# Designing a nanobody against bacterial RNA-binding protein S4

This site on bacterial RNA-binding protein S4 mixes exposed strand backbone, hydrophobic side chains and charges of both signs. A binder has to cover the greasy surface while giving partners to the polar groups it takes out of water.

The target sequence, possibly one domain of the protein: MEIIEFELKDEYIELNKLLKFTGVCDTGGDAKMSIDQGLVKYNNQVETQRRKKVRKGDTIQFQQYQIEIR

The starting nanobody: QVQLQESGGGLVQPGGSLRLSCAASGFAFEDHTMSWVRQAPGEGREWVSSINPEDGYDFYAKSVKGRFTIARDNVKNTLYLLMDSLKSDDTAVYYCAKNRGPRLGDYDSWGQGTQVTVSS

Predicted complex (target, then binder):
């Protein structure tokens, strides 16, 4: 499991953008598809909302990556 | 031709600070995600930090959380790594890397590296 510490600048970031900006997906389309298919966990639960608001302290899991929002 | 040249490494005591620089040329620096990657003796390369071009999001490996800051100057085409609270485990050659695309870990160009040595 590779841990990424992501610096959140605003109140939140949308889940699909987070996956795009951290580069854990090949493309923005892959990010959307991965979320739609239930491959992404938000705080240990499967999340299928592409624009789920992710906030400081949240954890995202996808493939070998775990993204910690700070 | 893409050129990346690192500088600013050196010998420092534990708890010390260093600022690394990477002069970039031969590409539209402001349009690319840039990364720092390090390689300790006898180890593979370890991603340290990346910074996106326009939105300026920066993210870090857990091992450097809270101690390192990545920054870029798109006027000078220069990437920086500000390192604080250095530990012996930070001893490595530090490379400036140009990301090929949005995918983390996919680099198409590297600098020669700059040595950082943390020892008492």
């Amino acid at each position: 499991m590779e841990i990424i510490e992501f610096e959140l600048k605003d109140e939140y970031i949308e889940l699909n953008k987070l996956l795009k900006f951290t580069g854990v997906c090949d493309t923005g389309g892959d990010a959307k598809m991965s979320i739609d298919q239930g491959l992404v966990k938000y705080n240990n639960q499967v999340e299928t909302q592409r624009r789920k608001k992710v906030r400081k302290g949240d954890t995202i899991q996808f493939q070998q990556y775990q993204i910690e929002i700070r | 031709q893409v050129q990346l040249q690192e500088s600013g490494g050196g010998l420092v005591q534990p708890g010390g600070s260093l600022r690394l620089s990477c002069a970039a040329s031969g590409f539209a620096f402001e349009d690319h995600t840039m990364s720092w990657v390090r390689q300790a003796p006898g180890e593979g390369r370890e991603w340290v930090s990346s910074i996106n071009p326009e939105d300026g999001y920066d993210f870090y490996a857990k091992s450097v959380k809270g101690r390192f800051t990545i920054a870029r100057d798109n006027v000078k085409n220069t990437l920086y790594l500000l390192m604080d609270s250095l530990k012996s485990d930070d001893t490595a050659v530090y490379y400036c890397a140009k990301n090929r695309g949005p995918r983390l870990g996919d680099y198409d160009s590297w600098g020669q590296g700059t040595q950082v040595t943390v020892s008492s």

All structures and binding effects here come from computation, not experiment. Numbering is sequential along each chain, without an antibody scheme.

Initially, binder Asp58 and Tyr60 pair their backbones with target Glu7 and Glu5. In the binder's second binding loop, CDR2, Tyr57 and Phe59 cover a patch around target Phe6. In CDR3, Arg103 forms a salt bridge with target Asp26. Each trial mutates the best design so far and is compared with it.

1. Asparagine 52 to valine and glycine 56 to glutamine make predicted binding much weaker. Binder Asn52 had hydrogen-bonded to the backbone of target Phe21, and the Gly56 backbone to target Lys9; the variant has no reliable placement. Valine's side chain cannot hydrogen-bond, and glutamine allows fewer backbone shapes than glycine, so either could be responsible.

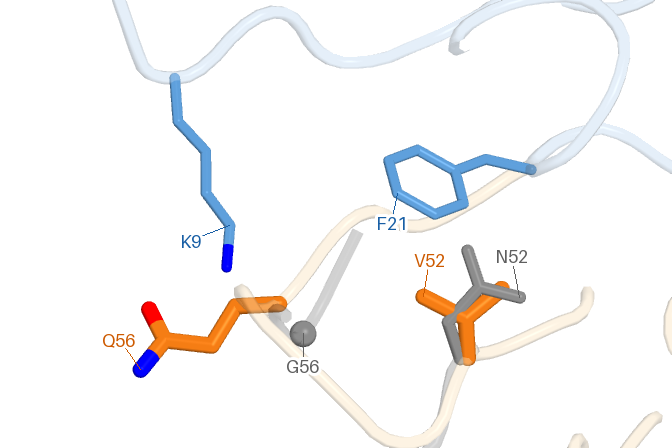
Asparagine 52 to valine and glycine 56 to glutamine are overlaid on the earlier pose, with old side chains gray, new ones orange, and target Lys9 and Phe21 blue. Here and below, any dashes link polar atoms that lie close in one sampled model; a bond that most other predictions lack is treated as absent in the text.

2. Aspartate 55 to glycine and aspartate 58 to serine are predicted to be highly deleterious. Binder Asp55 only grazed target Lys9, and Asp58 held target Glu7 through backbone atoms that serine also has. These contacts do not explain why the variant fails to dock convincingly.

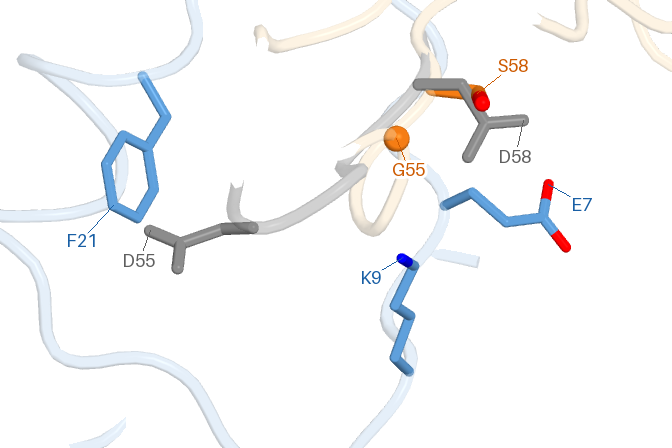
Aspartate 55 to glycine and aspartate 58 to serine are overlaid on the earlier pose near target Glu7 and Lys9.

3. Glutamate 30 to serine, asparagine 52 to tyrosine and asparagine 99 to histidine give a design far inferior by the score. Its placement is uncertain. Only Asn52 had a steady contact, with the backbone of target Phe21, so crowding by tyrosine is a plausible but unisolated cause.

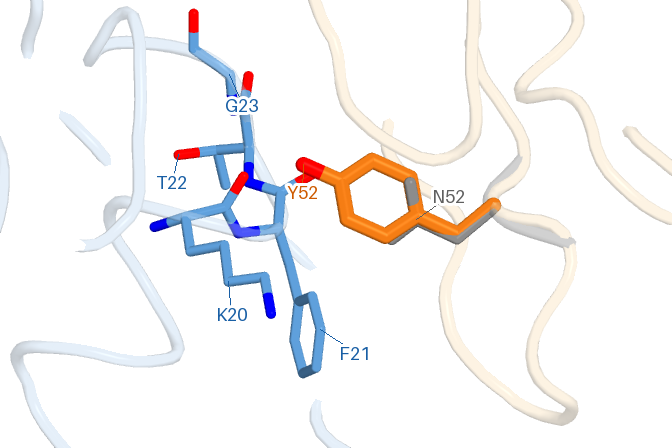
Asparagine 52 to tyrosine is overlaid on the earlier pose near target Lys20, Phe21 and Thr22.

4. Proline 102 to asparagine and glycine 105 to lysine are predicted to boost binding greatly. Where glycine had no steady contact, binder Lys105 forms a salt bridge with target Glu2, and binder Leu104 now rests against target Tyr65. Asn102, like proline, only brushes target Lys20 and Gly23. The charge pair is a likely contributor, though removing proline may also relax the loop. Both mutations are carried forward.

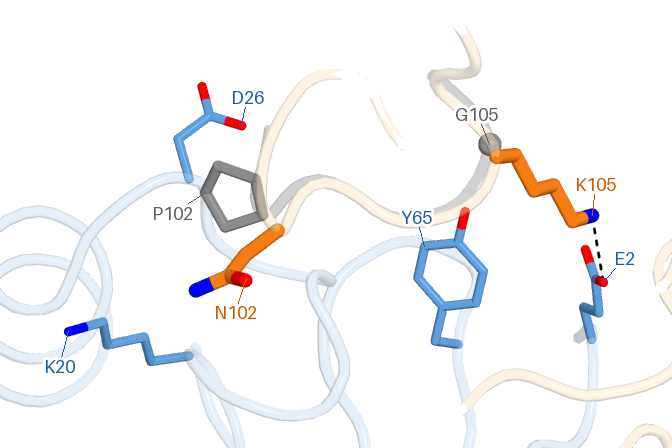
Proline 102 to asparagine and glycine 105 to lysine appear with target Glu2, Lys20, Asp26 and Tyr65.

5. With asparagine 102 to tryptophan and arginine 103 to glutamine, predicted binding is much weaker. Binder Arg103 had bonded to the backbone of target Val24 and paired with target Asp26; now no dependable complex emerges. Neutral glutamine cannot form that salt bridge, and tryptophan may be too bulky beside it.

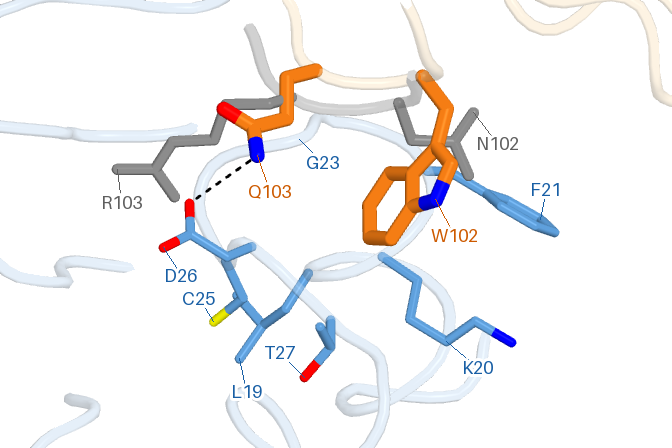
Asparagine 102 to tryptophan and arginine 103 to glutamine appear with target Lys20, Gly23 and Asp26.

6. Asparagine 52 to threonine, tyrosine 57 to aspartate and lysine 105 to serine are predicted to diminish binding sharply. Binder Tyr57 had lain against target Phe6, Lys9, Ile13 and Phe21 and hydrogen-bonded to target Asp10, which aspartate might repel. The other mutations remove the charge facing target Glu2 and alter a partner of target Phe21. Any of these could explain the uncertain docking.

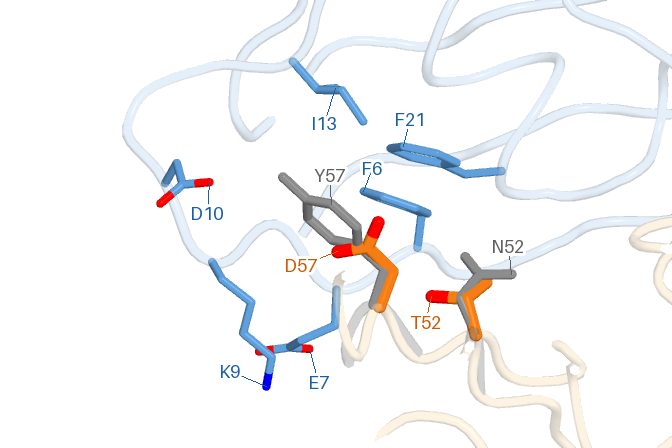
Asparagine 52 to threonine and tyrosine 57 to aspartate are overlaid on the earlier pose near target Phe6, Asp10 and Phe21.

7. Aspartate 55 to glutamate, aspartate 58 to serine and asparagine 99 to histidine make predicted binding stronger. Unlike aspartate, the longer Glu55 reaches target Phe21, and its backbone bonds to target Lys9. Ser58 keeps the backbone pairing with target Glu7 and adds a hydrogen bond to it. His99 makes no steady contact, but binder Asn102 gains bonds to the target backbone at Lys20, Cys25 and Asp26. All three mutations are kept, with credit unassigned. Since Ser58 is tolerated here, Gly55 becomes the likelier problem in trial 2.

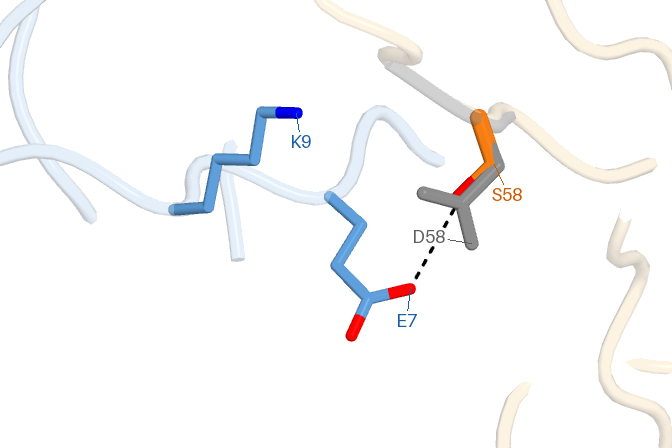
Aspartate 58 to serine appears with target Glu7 and Lys9.

8. Glutamate 55 to tryptophan with leucine 104 to valine is inferior by the score. Both positions keep their partners, and Val104 also touches target Val24. However, binder Phe59 loses target Phe21, and binder Asn102 loses its bonds to target Cys25 and Asp26, suggesting a small shift in how the loops sit.

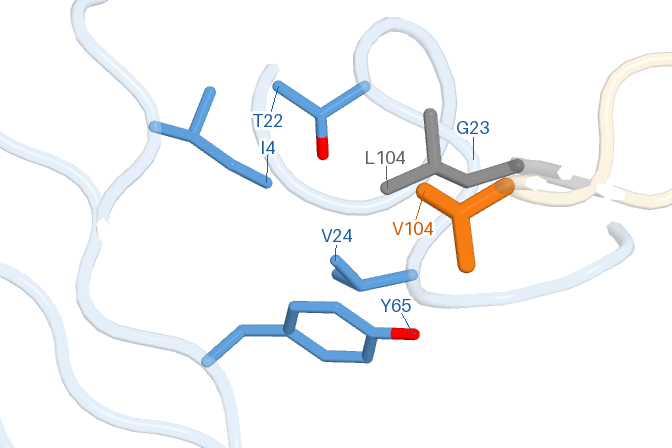
Leucine 104 to valine appears with target Gly23, Val24 and Tyr65.

9. Glycine 56 to glutamate and arginine 103 to aspartate are predicted to be severely deleterious, leaving no trustworthy binding mode. Reversing the charge that paired with target Asp26 probably turns attraction into repulsion. Binder Gly56 only skimmed target Lys9, but its flexibility may matter too.

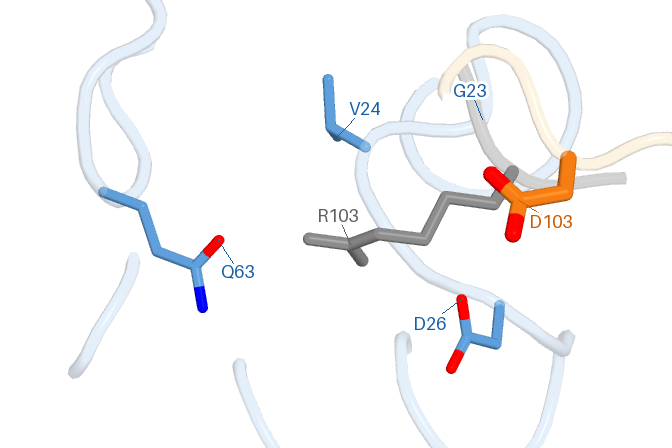
Arginine 103 to aspartate is overlaid on the earlier pose near target Val24 and Asp26.

10. After asparagine 52 to valine, glycine 56 to aspartate and tyrosine 57 to isoleucine, predicted binding is far weaker. The variant cannot be placed reliably. The first two positions had only glancing contacts, whereas Tyr57 covered the patch around target Phe6 and bonded to target Asp10. Isoleucine is hydrophobic but lacks the ring and hydroxyl, which may be part of the cost.

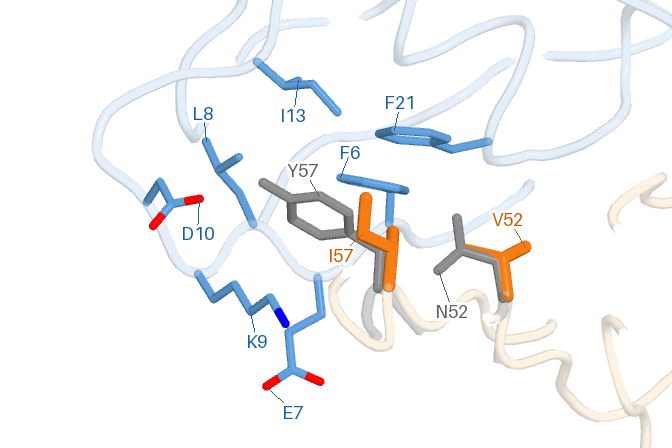
Asparagine 52 to valine and tyrosine 57 to isoleucine are overlaid on the earlier pose near target Phe6, Ile13 and Phe21.

11. Histidine 32 to tyrosine and asparagine 102 to glycine are predicted to diminish binding. Binder position 32 has no steady contact either way. Gly102 gives up asparagine's bonds to the target backbone at Lys20, Cys25 and Asp26 and merely brushes the surface, making it the likelier cause.

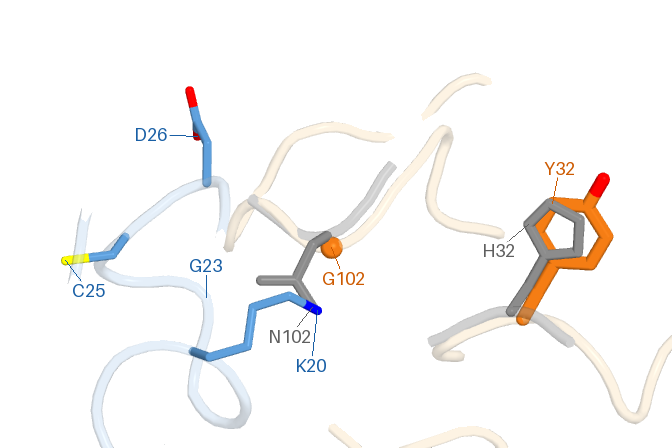
Histidine 32 to tyrosine and asparagine 102 to glycine appear with target Lys20, Cys25 and Asp26.

12. Asparagine 52 to leucine and serine 58 to arginine yield a design much inferior by the score, with no settled orientation. Binder Asn52 lightly touched target Phe21, and Ser58 bonded to target Glu7. Arginine might seem suited to a glutamate, but its bulk could disturb the backbone pairing, or leucine could distort the loop.

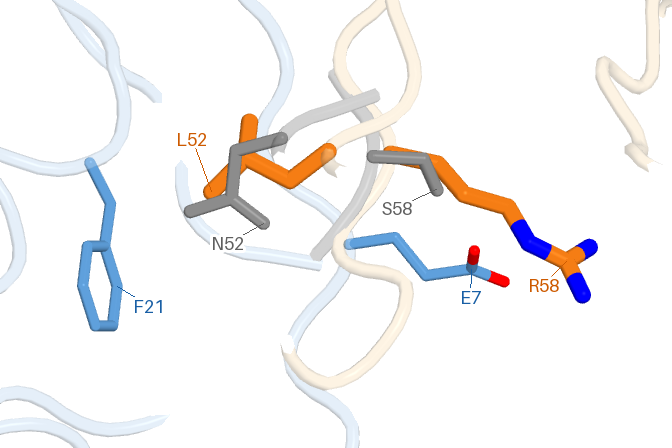
Asparagine 52 to leucine and serine 58 to arginine appear with target Glu7 and Phe21.

13. Serine 58 to threonine and asparagine 102 to proline make predicted binding much weaker, and the docking becomes doubtful. Proline cannot reproduce asparagine's bonds to the target backbone, yet the starting design docked with it. Threonine's extra methyl group beside target Glu7 may therefore contribute.

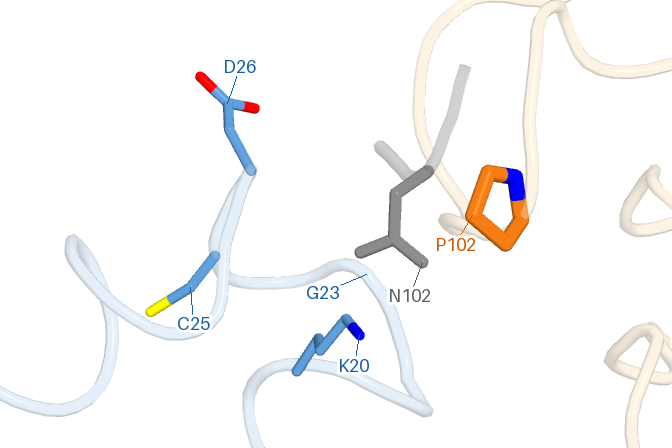
Asparagine 102 to proline is overlaid on the earlier pose near target Lys20, Cys25 and Asp26.

14. Glutamate 55 to tryptophan and asparagine 102 to methionine are predicted to be strongly deleterious. No credible complex remains. Trp55 preserved the contacts with target Lys9 and Phe21 in trial 8, so suspicion falls more on methionine, whose side chain cannot donate asparagine's hydrogen bonds.

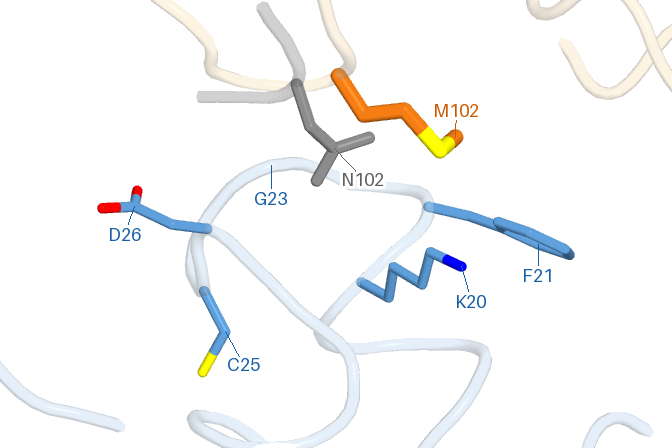
Asparagine 102 to methionine appears with target Lys20, Cys25 and Asp26.

15. Tyrosine 57 to lysine, phenylalanine 59 to tryptophan and arginine 103 to asparagine are predicted to diminish binding greatly. Together they remove a ring from the hydrophobic patch, enlarge the one against target Ile4, Phe6, Phe21 and Thr22, and remove the charge facing target Asp26. The resulting uncertain placement cannot be traced to any one mutation.

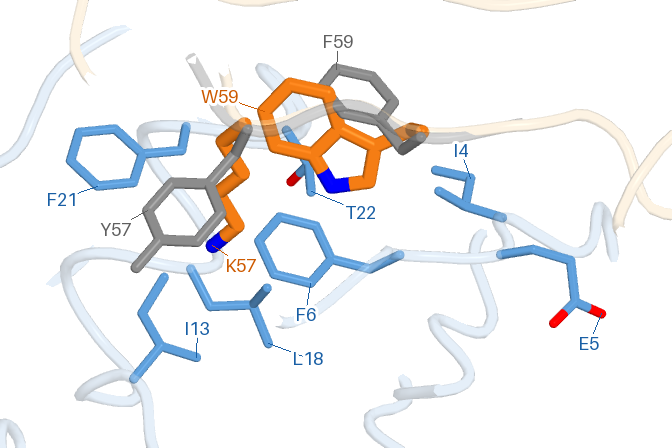
Tyrosine 57 to lysine and phenylalanine 59 to tryptophan are overlaid on the earlier pose near target Ile4, Phe6 and Phe21.

16. Proline 53 to alanine and leucine 104 to histidine are predicted to be beneficial. His104 keeps leucine's backbone bond to target Gly23 and its contact with target Tyr65, and adds a hydrogen bond to target Glu2, so a polar ring seems to suit this spot. Ala53 has no steady contact but may let binder Glu54 form its new salt bridge with target Lys20. Binder Tyr57, Phe59 and Asn102 lose their contacts with target Asp10, Phe21 and Cys25, respectively. Both mutations are carried forward.

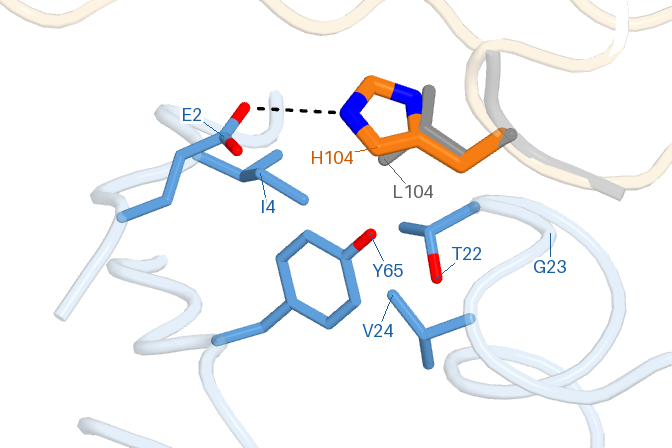
Leucine 104 to histidine appears with target Glu2, Gly23 and Tyr65.

17. Glutamate 30 to serine and histidine 32 to alanine are predicted to be roughly neutral. Neither CDR1 position steadily touches the target before or after, which probably explains the result, although binder Tyr60 gains a contact with target Arg70. The mutations are not kept.

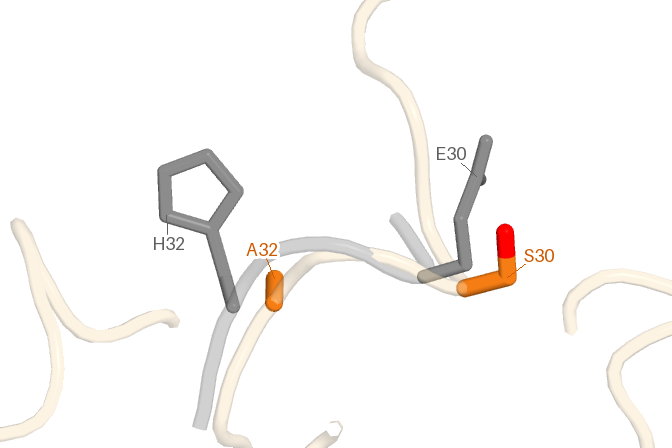
Glutamate 30 to serine and histidine 32 to alanine appear with no target residue close enough to draw.

The best design overall comes from trial 16, with a confidently modelled interface and much stronger predicted binding than the start. It carries Ala53, Glu55, Ser58, His99, Asn102, His104 and Lys105.

Its sequence: QVQLQESGGGLVQPGGSLRLSCAASGFAFEDHTMSWVRQAPGEGREWVSSINAEEGYSFYAKSVKGRFTIARDNVKNTLYLLMDSLKSDDTAVYYCAKHRGNRHKDYDSWGQGTQVTVSS

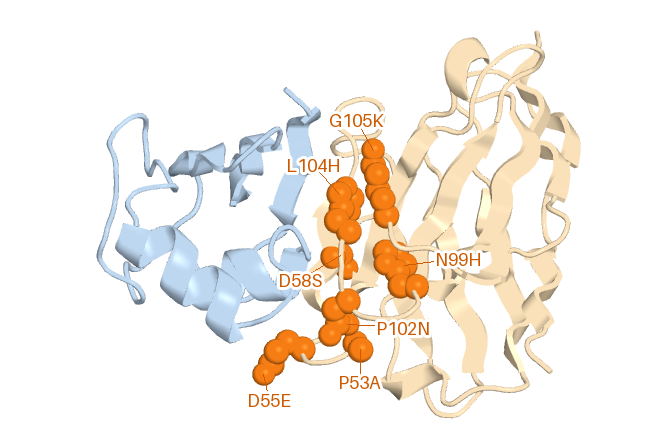
The final complex shows the target in pale blue and the binder in pale orange, with side chains that differ from the start as orange spheres.

For this target, the predictions favor a binder that pairs its backbone at positions 58 and 60 with target Glu7 and Glu5, and lays aromatic Tyr57 and Phe59 across target Ile4, Phe6, Ile13 and Phe21, supported by framework Trp47. Around that core they favor complementary charges: binder Arg103 for target Asp26, Lys105 for target Glu2, and Glu54 for target Lys20. They also favor binder glutamate at 55, a small serine at 58, histidine at 104 and asparagine at 102, although the last one's hydrogen bonds vary between models.

The predictions disfavor variants that replace binder Asn52 or Gly56, strip the ring from 57, remove the positive charge at 103, or put a large hydrophobic side chain at 102. Because every mutation arrives with others, each of these preferences remains an inference from combinations.